The binder covered a surface of the UspA domain-containing protein from Eubacteriales made up of an exposed β-strand, the helices beside it and a neighbouring loop. Hydrophobic side chains lined the middle of this surface, and charged ones lay around it.

Target sequence: MNNIQNILVCVTQQKTCERLIKKGAELKRNNEKSELYVIHVAKEGDNFLNNPFQDDALEYLFDISKEYGASMIVLRSNLIAKTIAEFARTNNVSDIVLGSSPSDYRNNSIIIELKSLLPAIQFHIVNGE

Starting minibinder, 86 residues: GPTTLEEAKEELEKYGVTLILTDDYGGTLFATFKNATKEGFRIFLEIESRYANFLQEKREEGIDEISEEEAEKEVAKIVSEVLKER

Co-folded model of the target and the binder:
């Protein structure tokens, strides 16, 4: 019988990642059986190591994730919402944390698609301002 | 050095890196990091980057998908090379 309920934090931008991870840690706080995951989905063609923004950003994300006791996941896919949804299904995720802002229409589109793919998930949308 | 995917996964666990190769989305290679050092994280980034380059070379040859066996063999090879270079 599996009663583990895990928290997934989806990060698209480095500068907002700590706020999202803190929210995920708050959701986990009183459940030591839950895992905290931090996921970043890179698109096909993105270069992890030879792009100054990408290289430093991923190491920063790793450091922050480790500070909050989260397991980091980095995936490469052009199907961002579907990839996140598949991870959530296979890892007993009950709660997903994402950032939103008025100007980030692509991230808002991902949120809409995720809600359609994962109707039972509790979504926590953190406004980035 | 590792010659199979299973041996490669075992080597990376020593760095806190859980390597995963799935056949979803054309054989996605990723990892989760539990108690990993920054060195382990950098090792995975190098492995993933080389595997992504390998897949790109295949697409340029007109090969849209590779077999699970070929993917596993290439990943094991890359892991062995990266660890030996360190």
């Amino acid at each position: 019988m599996n009663n583990i309920q895990n928290i997934l934090v989806c990060v698209t931008q480095q500068k907002t990642c700590e706020r999202l991870i803190k929210k995920g840690a708050e959701l986990k706080r009183n459940n030591e059986k839950s895992e905290l995951y931090v996921i970043h989905v890179a698109k096909e063609g993105d270069n992890f190591l030879n792009n100054p923004f990408q290289d430093d950003a991923l190491e920063y994300l790793f450091d922050i994730s480790k500070e909050y006791g989260a397991s980091m996941i980095v995936l490469r896919s052009n199907l961002i919402a579907k990839t996140i949804a598949e991870f959530a299904r296979t890892n007993n995720v009950s709660d997903i944390v994402l950032g939103s802002s008025p100007s980030d229409y692509r991230n808002n589109s991902i949120i809409i698609e995720l809600k359609s793919l994962l109707p039972a998930i509790q979504f926590h949308i953190v406004n980035g301002e | 050095g590792p010659t199979t995917l299973e041996e490669a996964k075992e080597e990376l666990e020593k760095y806190g890196v859980t390597l995963i190769l799935t056949d979803d989305y054309g054989g996605t290679l990723f990892a989760t990091f539990k108690n990993a050092t920054k060195e382990g994280f950098r090792i995975f980034l190098e492995i993933e980057s080389r595997y992504a380059n390998f897949l790109q070379e295949k697409r340029e040859e007109g090969i849209d998908e590779i077999s699970e066996e070929e993917a596993e063999k290439e990943v094991a090879k890359i892991v062995s090379e990266v660890l030996k270079e360190r």

All structures and all shifts in binding described here were computed, and none was checked by experiment.

In the starting design, the binder's second strand paired with the target strand around M72, while its second helix lay across target F48, L49, L58 and F62. Each mutant was made from the incumbent, the best design up to that point, and compared with it. Every edit was to the binder.

In the K38→E, A52→L mutant, predicted binding was weaker than in the starting design. Binder K38, in the second helix, had formed a salt bridge with target D63. Glutamate gave this up and placed a negative charge near target E59. Further along the helix, L52 rested against target R76, which alanine had only grazed, and binder F44 gained contact with target V74. The charge reversal beside an acidic patch probably outweighed the added packing, and neither edit was kept.

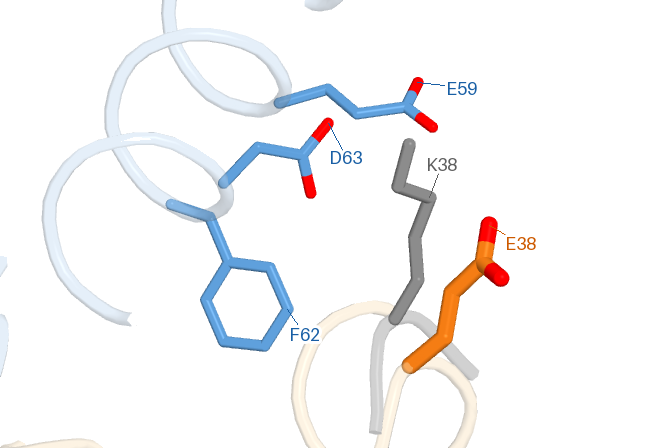
Binder K38→E beside target E59, F62 and D63, with the old side chain in gray, the new one in orange and target residues in blue. These views use one predicted model apiece and draw its polar contacts as dashes; a bond that most other predictions lack is treated as absent in the text.

For Y25→F, T28→Q and F33→I together, predicted binding stayed about level. In a binder loop, Q28 hydrogen-bonded to target E44 and the backbone of R76, where threonine had made little contact, while F25 kept target T83 but lost L79. Binder I33 preserved the main-chain hydrogen bond to target M72 and also reached F62. Other packing shifted in both directions, so gains and losses may have cancelled. The starting design remained the incumbent.

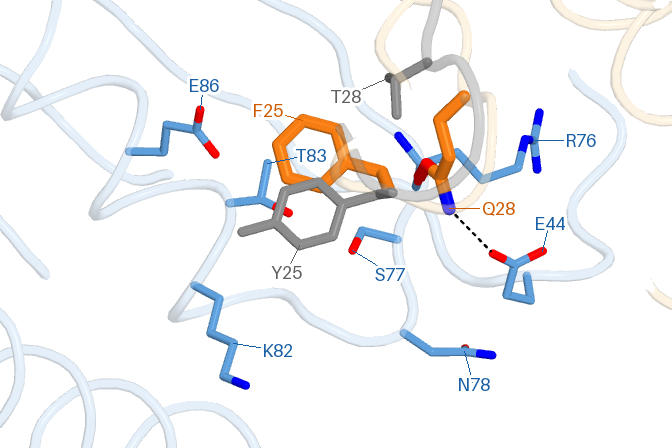
Binder Y25→F and T28→Q, with target E44, R76, S77, N78, K82, T83 and E86.

With F30→W and A52→Q, the binder was expected to hold the target much as before. On the second strand, the larger ring of W30 added target I73 to the existing contact with L75. Binder Q52 found no lasting partner, and binder L45 lost contact with target F48. The extra aromatic surface brought no evident benefit in this combination, and the edits were dropped.

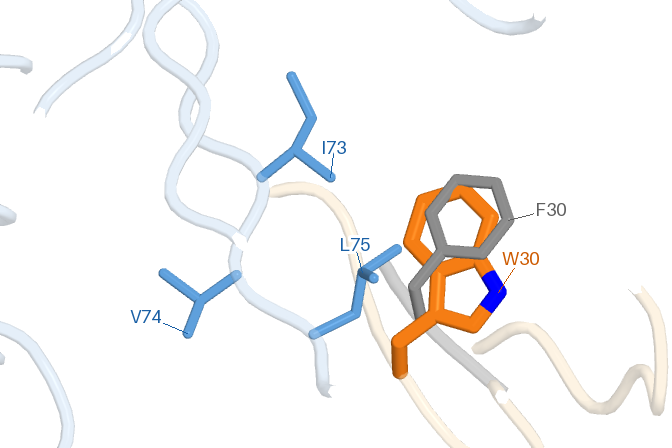
Binder F30→W next to target I73, V74 and L75.

The prediction for T37→F, K38→L and E48→Q was a loss of binding. Binder K38 and E48 had formed salt bridges with target D63 and R76, respectively, whereas T37 had only brushed target F62 and K66. The mutant could not be placed reliably on the target, so its contacts were unknown. Removing the charges needed for those bridges was a plausible cause, and the incumbent stood.

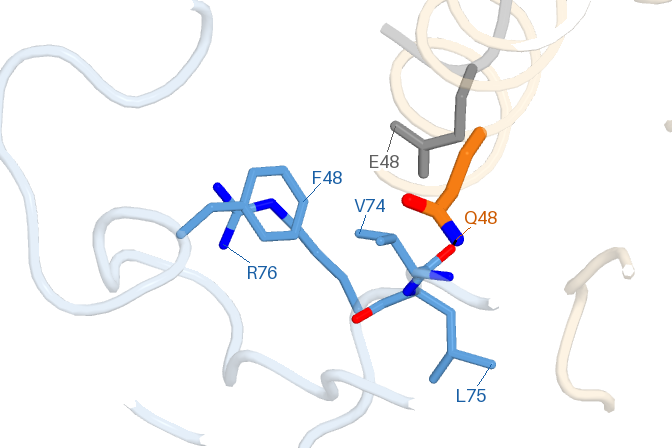
Binder E48→Q, with target F48, V74, L75 and R76.

In this binder, K38→A, F41→Y and F44→Y sharply reduced predicted binding. Binder F41 had sat among target L58, E59, F62 and M72, with binder F44 at the edge of target V74. No dependable model of the new complex emerged. Tyrosine hydroxyls may have been costly to bury in this largely nonpolar region, and alanine could not have kept the salt bridge to target D63, but the effects could not be separated. The mutant was discarded.

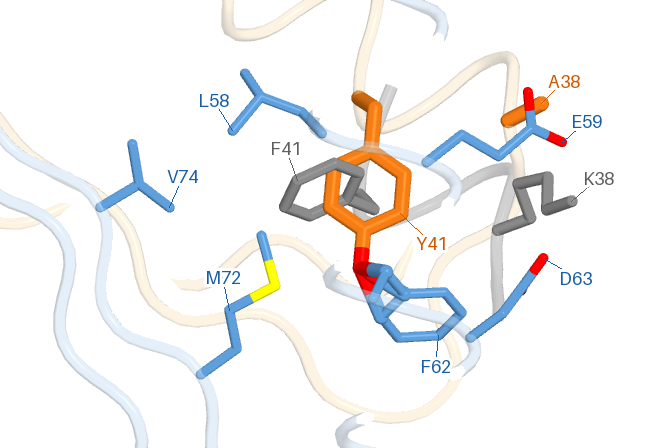
Binder F41→Y and K38→A, with target L58, E59, F62, D63, M72 and V74.

In the F41→E, E46→V mutant, the computed association was weaker than in the incumbent. The edits removed the ring that had lain against target L58 and F62 and replaced a glutamate that had touched target L49. The binding geometry was again uncertain, although a carboxylate at binder position 41 would be poorly suited to a hydrophobic site bordered by target E59. Neither edit was carried forward.

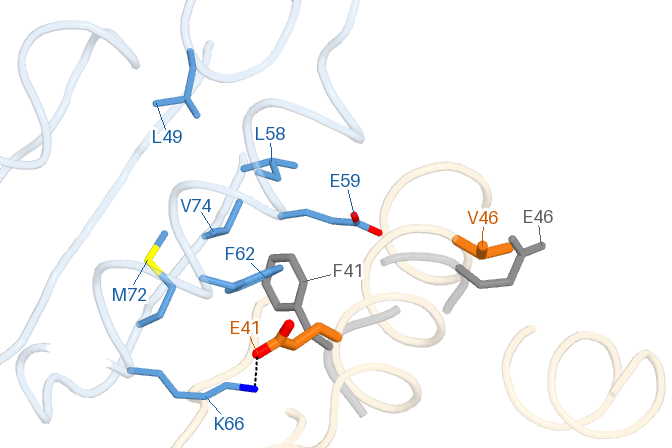
Binder F41→E and E46→V, with target L49, L58, E59, F62, K66, M72 and V74.

For T28→Y and F30→N, the predicted direction of binding was upward. Threonine had scarcely reached the target, but binder Y28 lay against target E44 and R76 and hydrogen-bonded to E44. Binder N30 retained the contact with target L75, and binder F44 settled against target V74. Tyrosine seemed suited to this charged rim, offering both a broad ring and a polar tip, although its effect was not isolated from that of N30. This mutant became the incumbent.

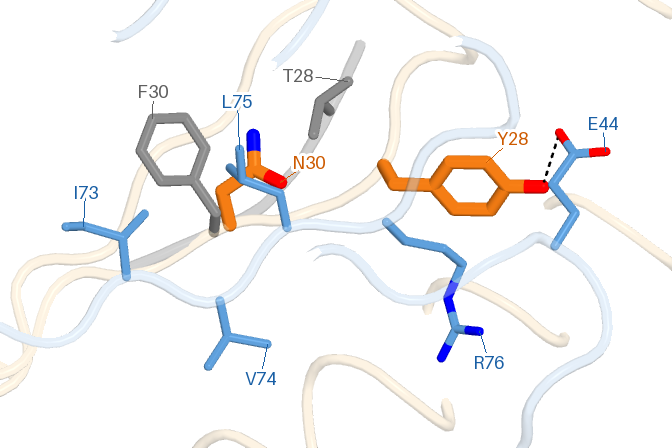
Binder F30→N and T28→Y, with target E44, I73, V74, L75 and R76.

With A31→L and T37→K, the binder was predicted to bind less avidly. Binder A31 had shared a main-chain hydrogen bond with target V74, whereas L31 hardly met that residue. Binder K37 made only glancing contact with target F62, and binder Y28 lost its hydrogen bond to target E44. The bulkier leucine may have disturbed the pairing of the strands. Both edits were set aside.

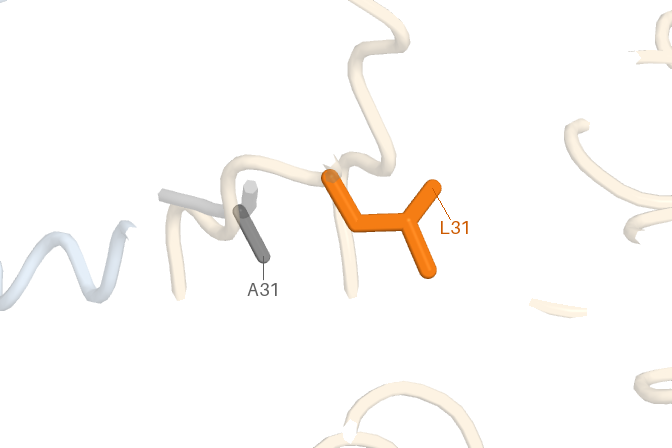
Binder A31→L, with the old binder overlaid on the new pose and no target residue near enough to be drawn.

The computed result for K34→H and T37→F was essentially no change in binding. Histidine gave up the salt bridge between binder K34 and target E35, and F37, like the threonine before it, only skimmed target F62. Binder Y25 gained a main-chain hydrogen bond with target N78, while some packing against target E86 and L49 disappeared. The bridge to E35 thus appeared dispensable, or its loss was offset. The incumbent was retained.

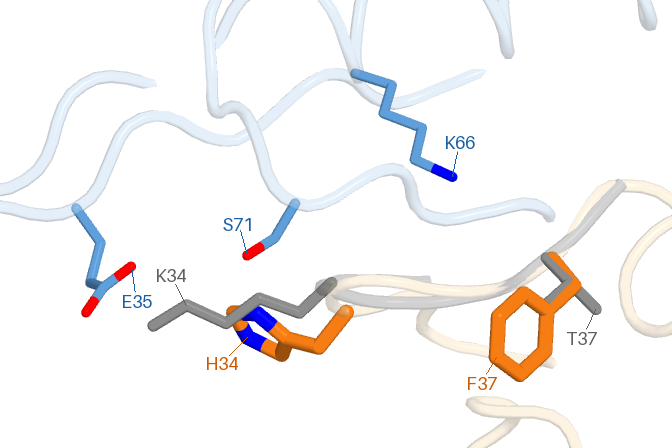
Binder K34→H and T37→F, with target E35, K66 and S71.

Together, Y25→N, F33→S and E48→D reduced modelled binding. Binder Y25 had spread over target L79, K82, T83 and E86, and asparagine held none of these. Binder S33 stayed against target M72 and reached F62 but no longer touched V74, while D48 kept the salt bridge to target R76. Trading aromatic rings for small polar groups seemed the likeliest cause, and the mutant was not kept.

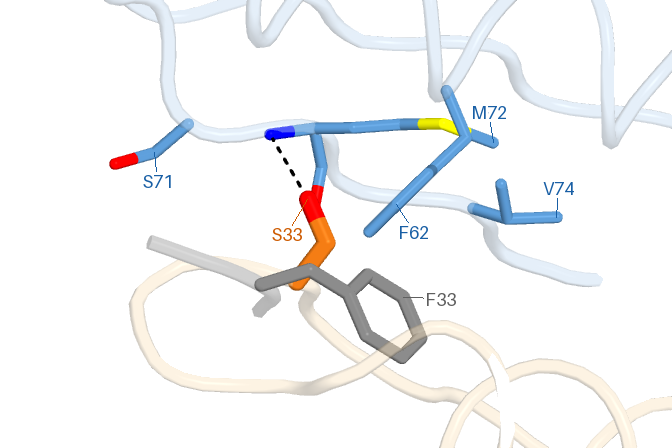
Binder F33→S, with target F62, S71, M72 and V74.

In the T22→N, T32→I mutant, predicted binding was stronger than in the incumbent. Binder position 22 had no persistent target contact before or after. Position 32, on the pairing strand, lay against target I73 in both designs. Isoleucine keeps the β-branching that favors a strand and gives I73 a wholly nonpolar neighbour, which may have helped, although no new contact appeared. Both edits were carried forward.

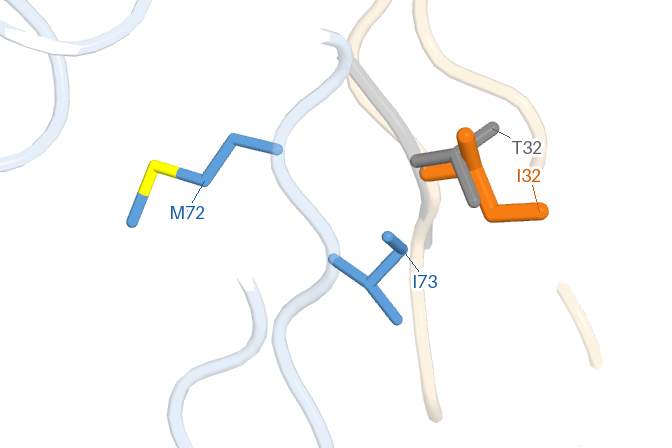
Binder T32→I beside target M72 and I73.

For F44→W, E48→D and E65→K, computed binding moved upward. Binder F44 had rested on target V74 alone, and the larger indole extended to target F48 as well. Binder D48 preserved the salt bridge with target R76, and K65 had no stable target partner. Elsewhere, binder K38 added a salt bridge to target E59 and binder S49 a hydrogen bond to target N47, though some packing was lost. Better filling of the hydrophobic centre was a reasonable explanation, and the mutant became the incumbent.

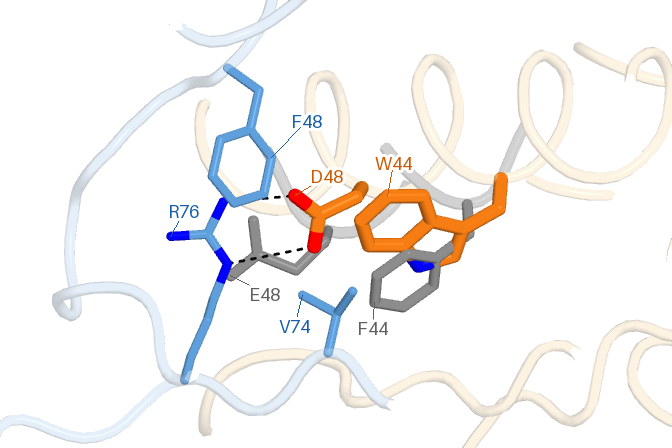
Binder E48→D and F44→W, with target F48, V74 and R76.

With Y28→T and N30→F, which restored the starting residues, the binder was expected to bind less tightly. Threonine still touched target R76 but lost the packing against E44 and G45 and the hydrogen bond to the G45 backbone. Phenylalanine still met target L75 but could not replace the hydrogen bond from N30 to the backbone of target R76. The reversal supported the value of Y28 and N30 as a pair, and both stayed.

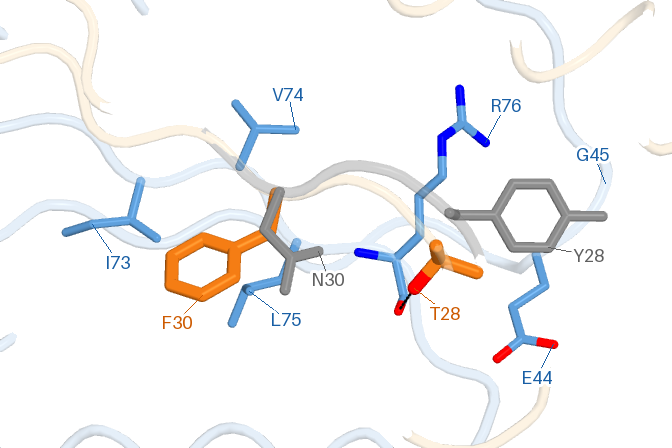
Binder Y28→T and N30→F, with target E44, G45, I73, V74, L75 and R76.

The prediction for E13→A, Y15→L and A52→I was a gain in binding. Positions 13 and 15, in the binder's first helix, made no sustained target contact in either form. Binder A52 had only approached target D46 and N47, whereas isoleucine packed against target G45 and R76. Its longer nonpolar side chain may have closed a gap, although leucine there had not rescued the K38→E mutant and the first-helix edits could have acted indirectly. All three edits entered the incumbent.

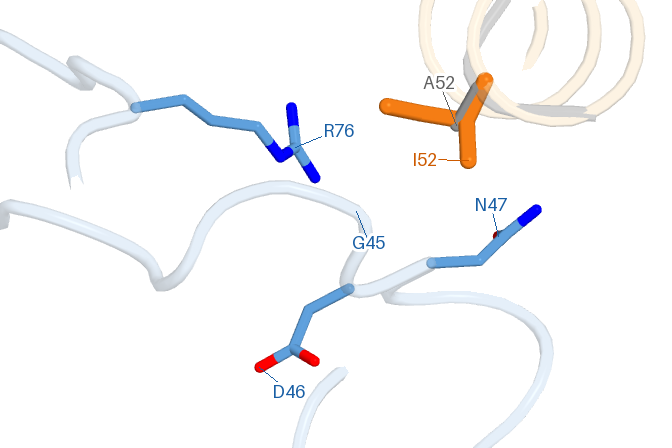
Binder A52→I, with target G45, D46, N47 and R76.

In this binder, N30→V and W44→V greatly reduced predicted binding. Binder W44 had spanned target F48, L58 and V74, and valine engaged none of them. Binder V30 kept target L75 but lost the hydrogen bond to the R76 backbone. Binder L45 also shifted from target F48 and L49 to D55. Emptying the centre of the interface probably unsettled the helix, with the lost hydrogen bond perhaps adding to the cost. The mutant was rejected.

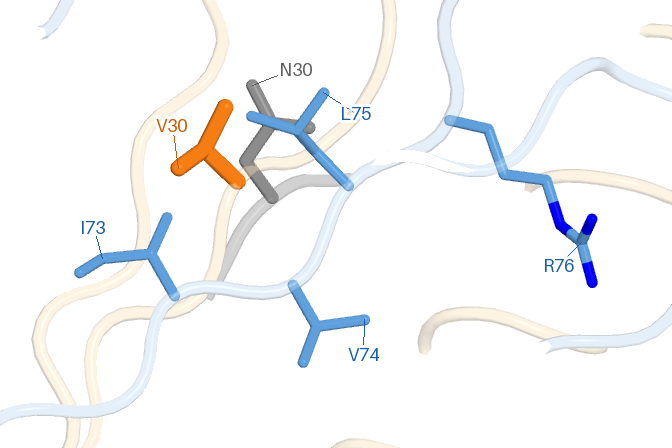
Binder N30→V, with target I73, V74, L75 and R76.

In the L45→V, I52→N mutant, modelled binding was about as strong as in the incumbent. Binder V45 kept target L49 but not F48, and N52 made only faint contact with target G45, D46 and R76. A new salt bridge between binder R42 and target D55 may have compensated. The result suggested that a large hydrophobic residue at position 52 was not essential, but the incumbent kept L45 and I52.

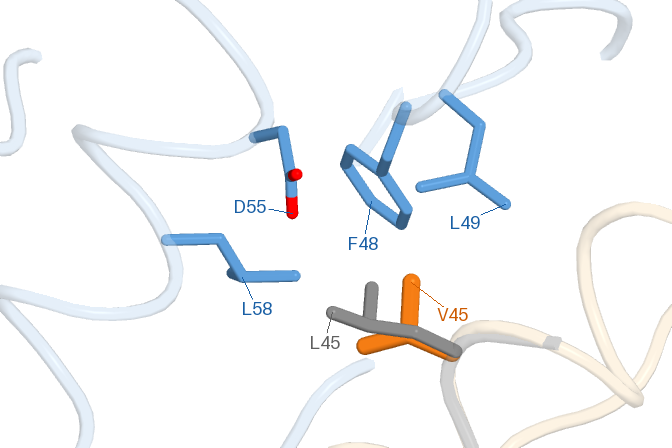
Binder L45→V, with target F48, L49, D55 and L58.

For L19→I and I47→A, predicted binding rose. Neither position, in the binder's first strand and second helix respectively, held a steady contact with the target before or after, and binder Y28 and I52 both lost their packing against target G45. The contacts therefore did not explain the gain, which might have reflected an adjustment within the binder's own fold. Both edits were kept.

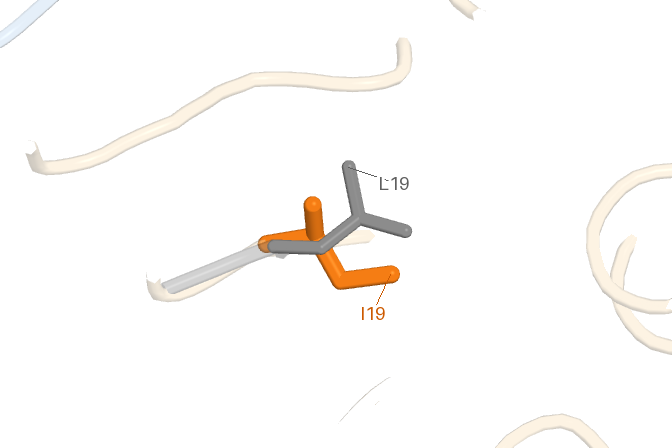
Binder L19→I, with no target residue close enough to be shown.

That mutant was the best design overall, with a confidently modelled interface and predicted binding far better than at the start. It carried E13→A, Y15→L, L19→I, T22→N, T28→Y, F30→N, T32→I, F44→W, I47→A, E48→D, A52→I and E65→K.

Final sequence: GPTTLEEAKEELAKLGVTIILNDDYGGYLNAIFKNATKEGFRIWLEADSRYINFLQEKREEGIDKISEEEAEKEVAKIVSEVLKER

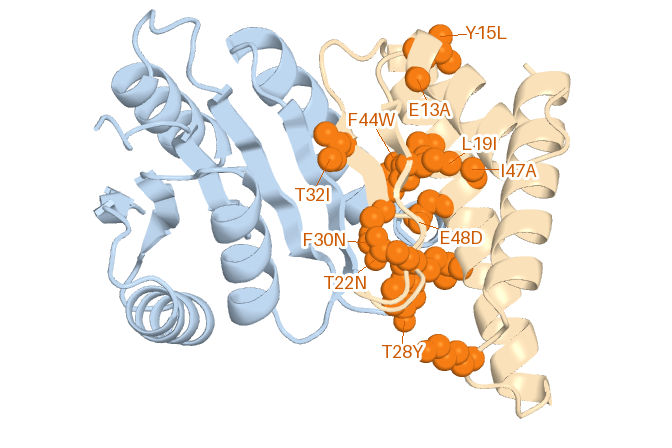
The final complex, with the target in pale blue, the binder in pale orange and side chains that differ from the start as orange spheres.

Overall, the predictions favored a binder that paired a strand with the target's and covered the adjacent hydrophobic surface with a helix, although the grouped edits left individual contributions a matter of inference. On the strand, this meant a small A31 and an F33 making main-chain hydrogen bonds to target V74 and M72, with nonpolar side chains at binder positions 32 and 33 against target I73 and F62. On the helix, it meant large aromatic residues, F41 and W44, over target F48, L58, F62 and V74. Binder positions 45 and 52 were aliphatic in the best design but appeared more tolerant.

At the rim, the predictions favored a positive residue at binder position 38 facing target E59 and D63, and an acidic one at position 48 facing target R76. They also favored an aromatic ring at binder position 25 near target T83, and the binder pair Y28 and N30 for packing and hydrogen bonding around target E44 and R76. The changes to avoid, each seen in a mutant with weaker predicted binding, were removal or reversal of the charge at binder position 38, neutralization of 48, added bulk at 31, small polar residues at 25 and 33, a hydroxyl or carboxylate at 41, and tyrosine or a small side chain at 44.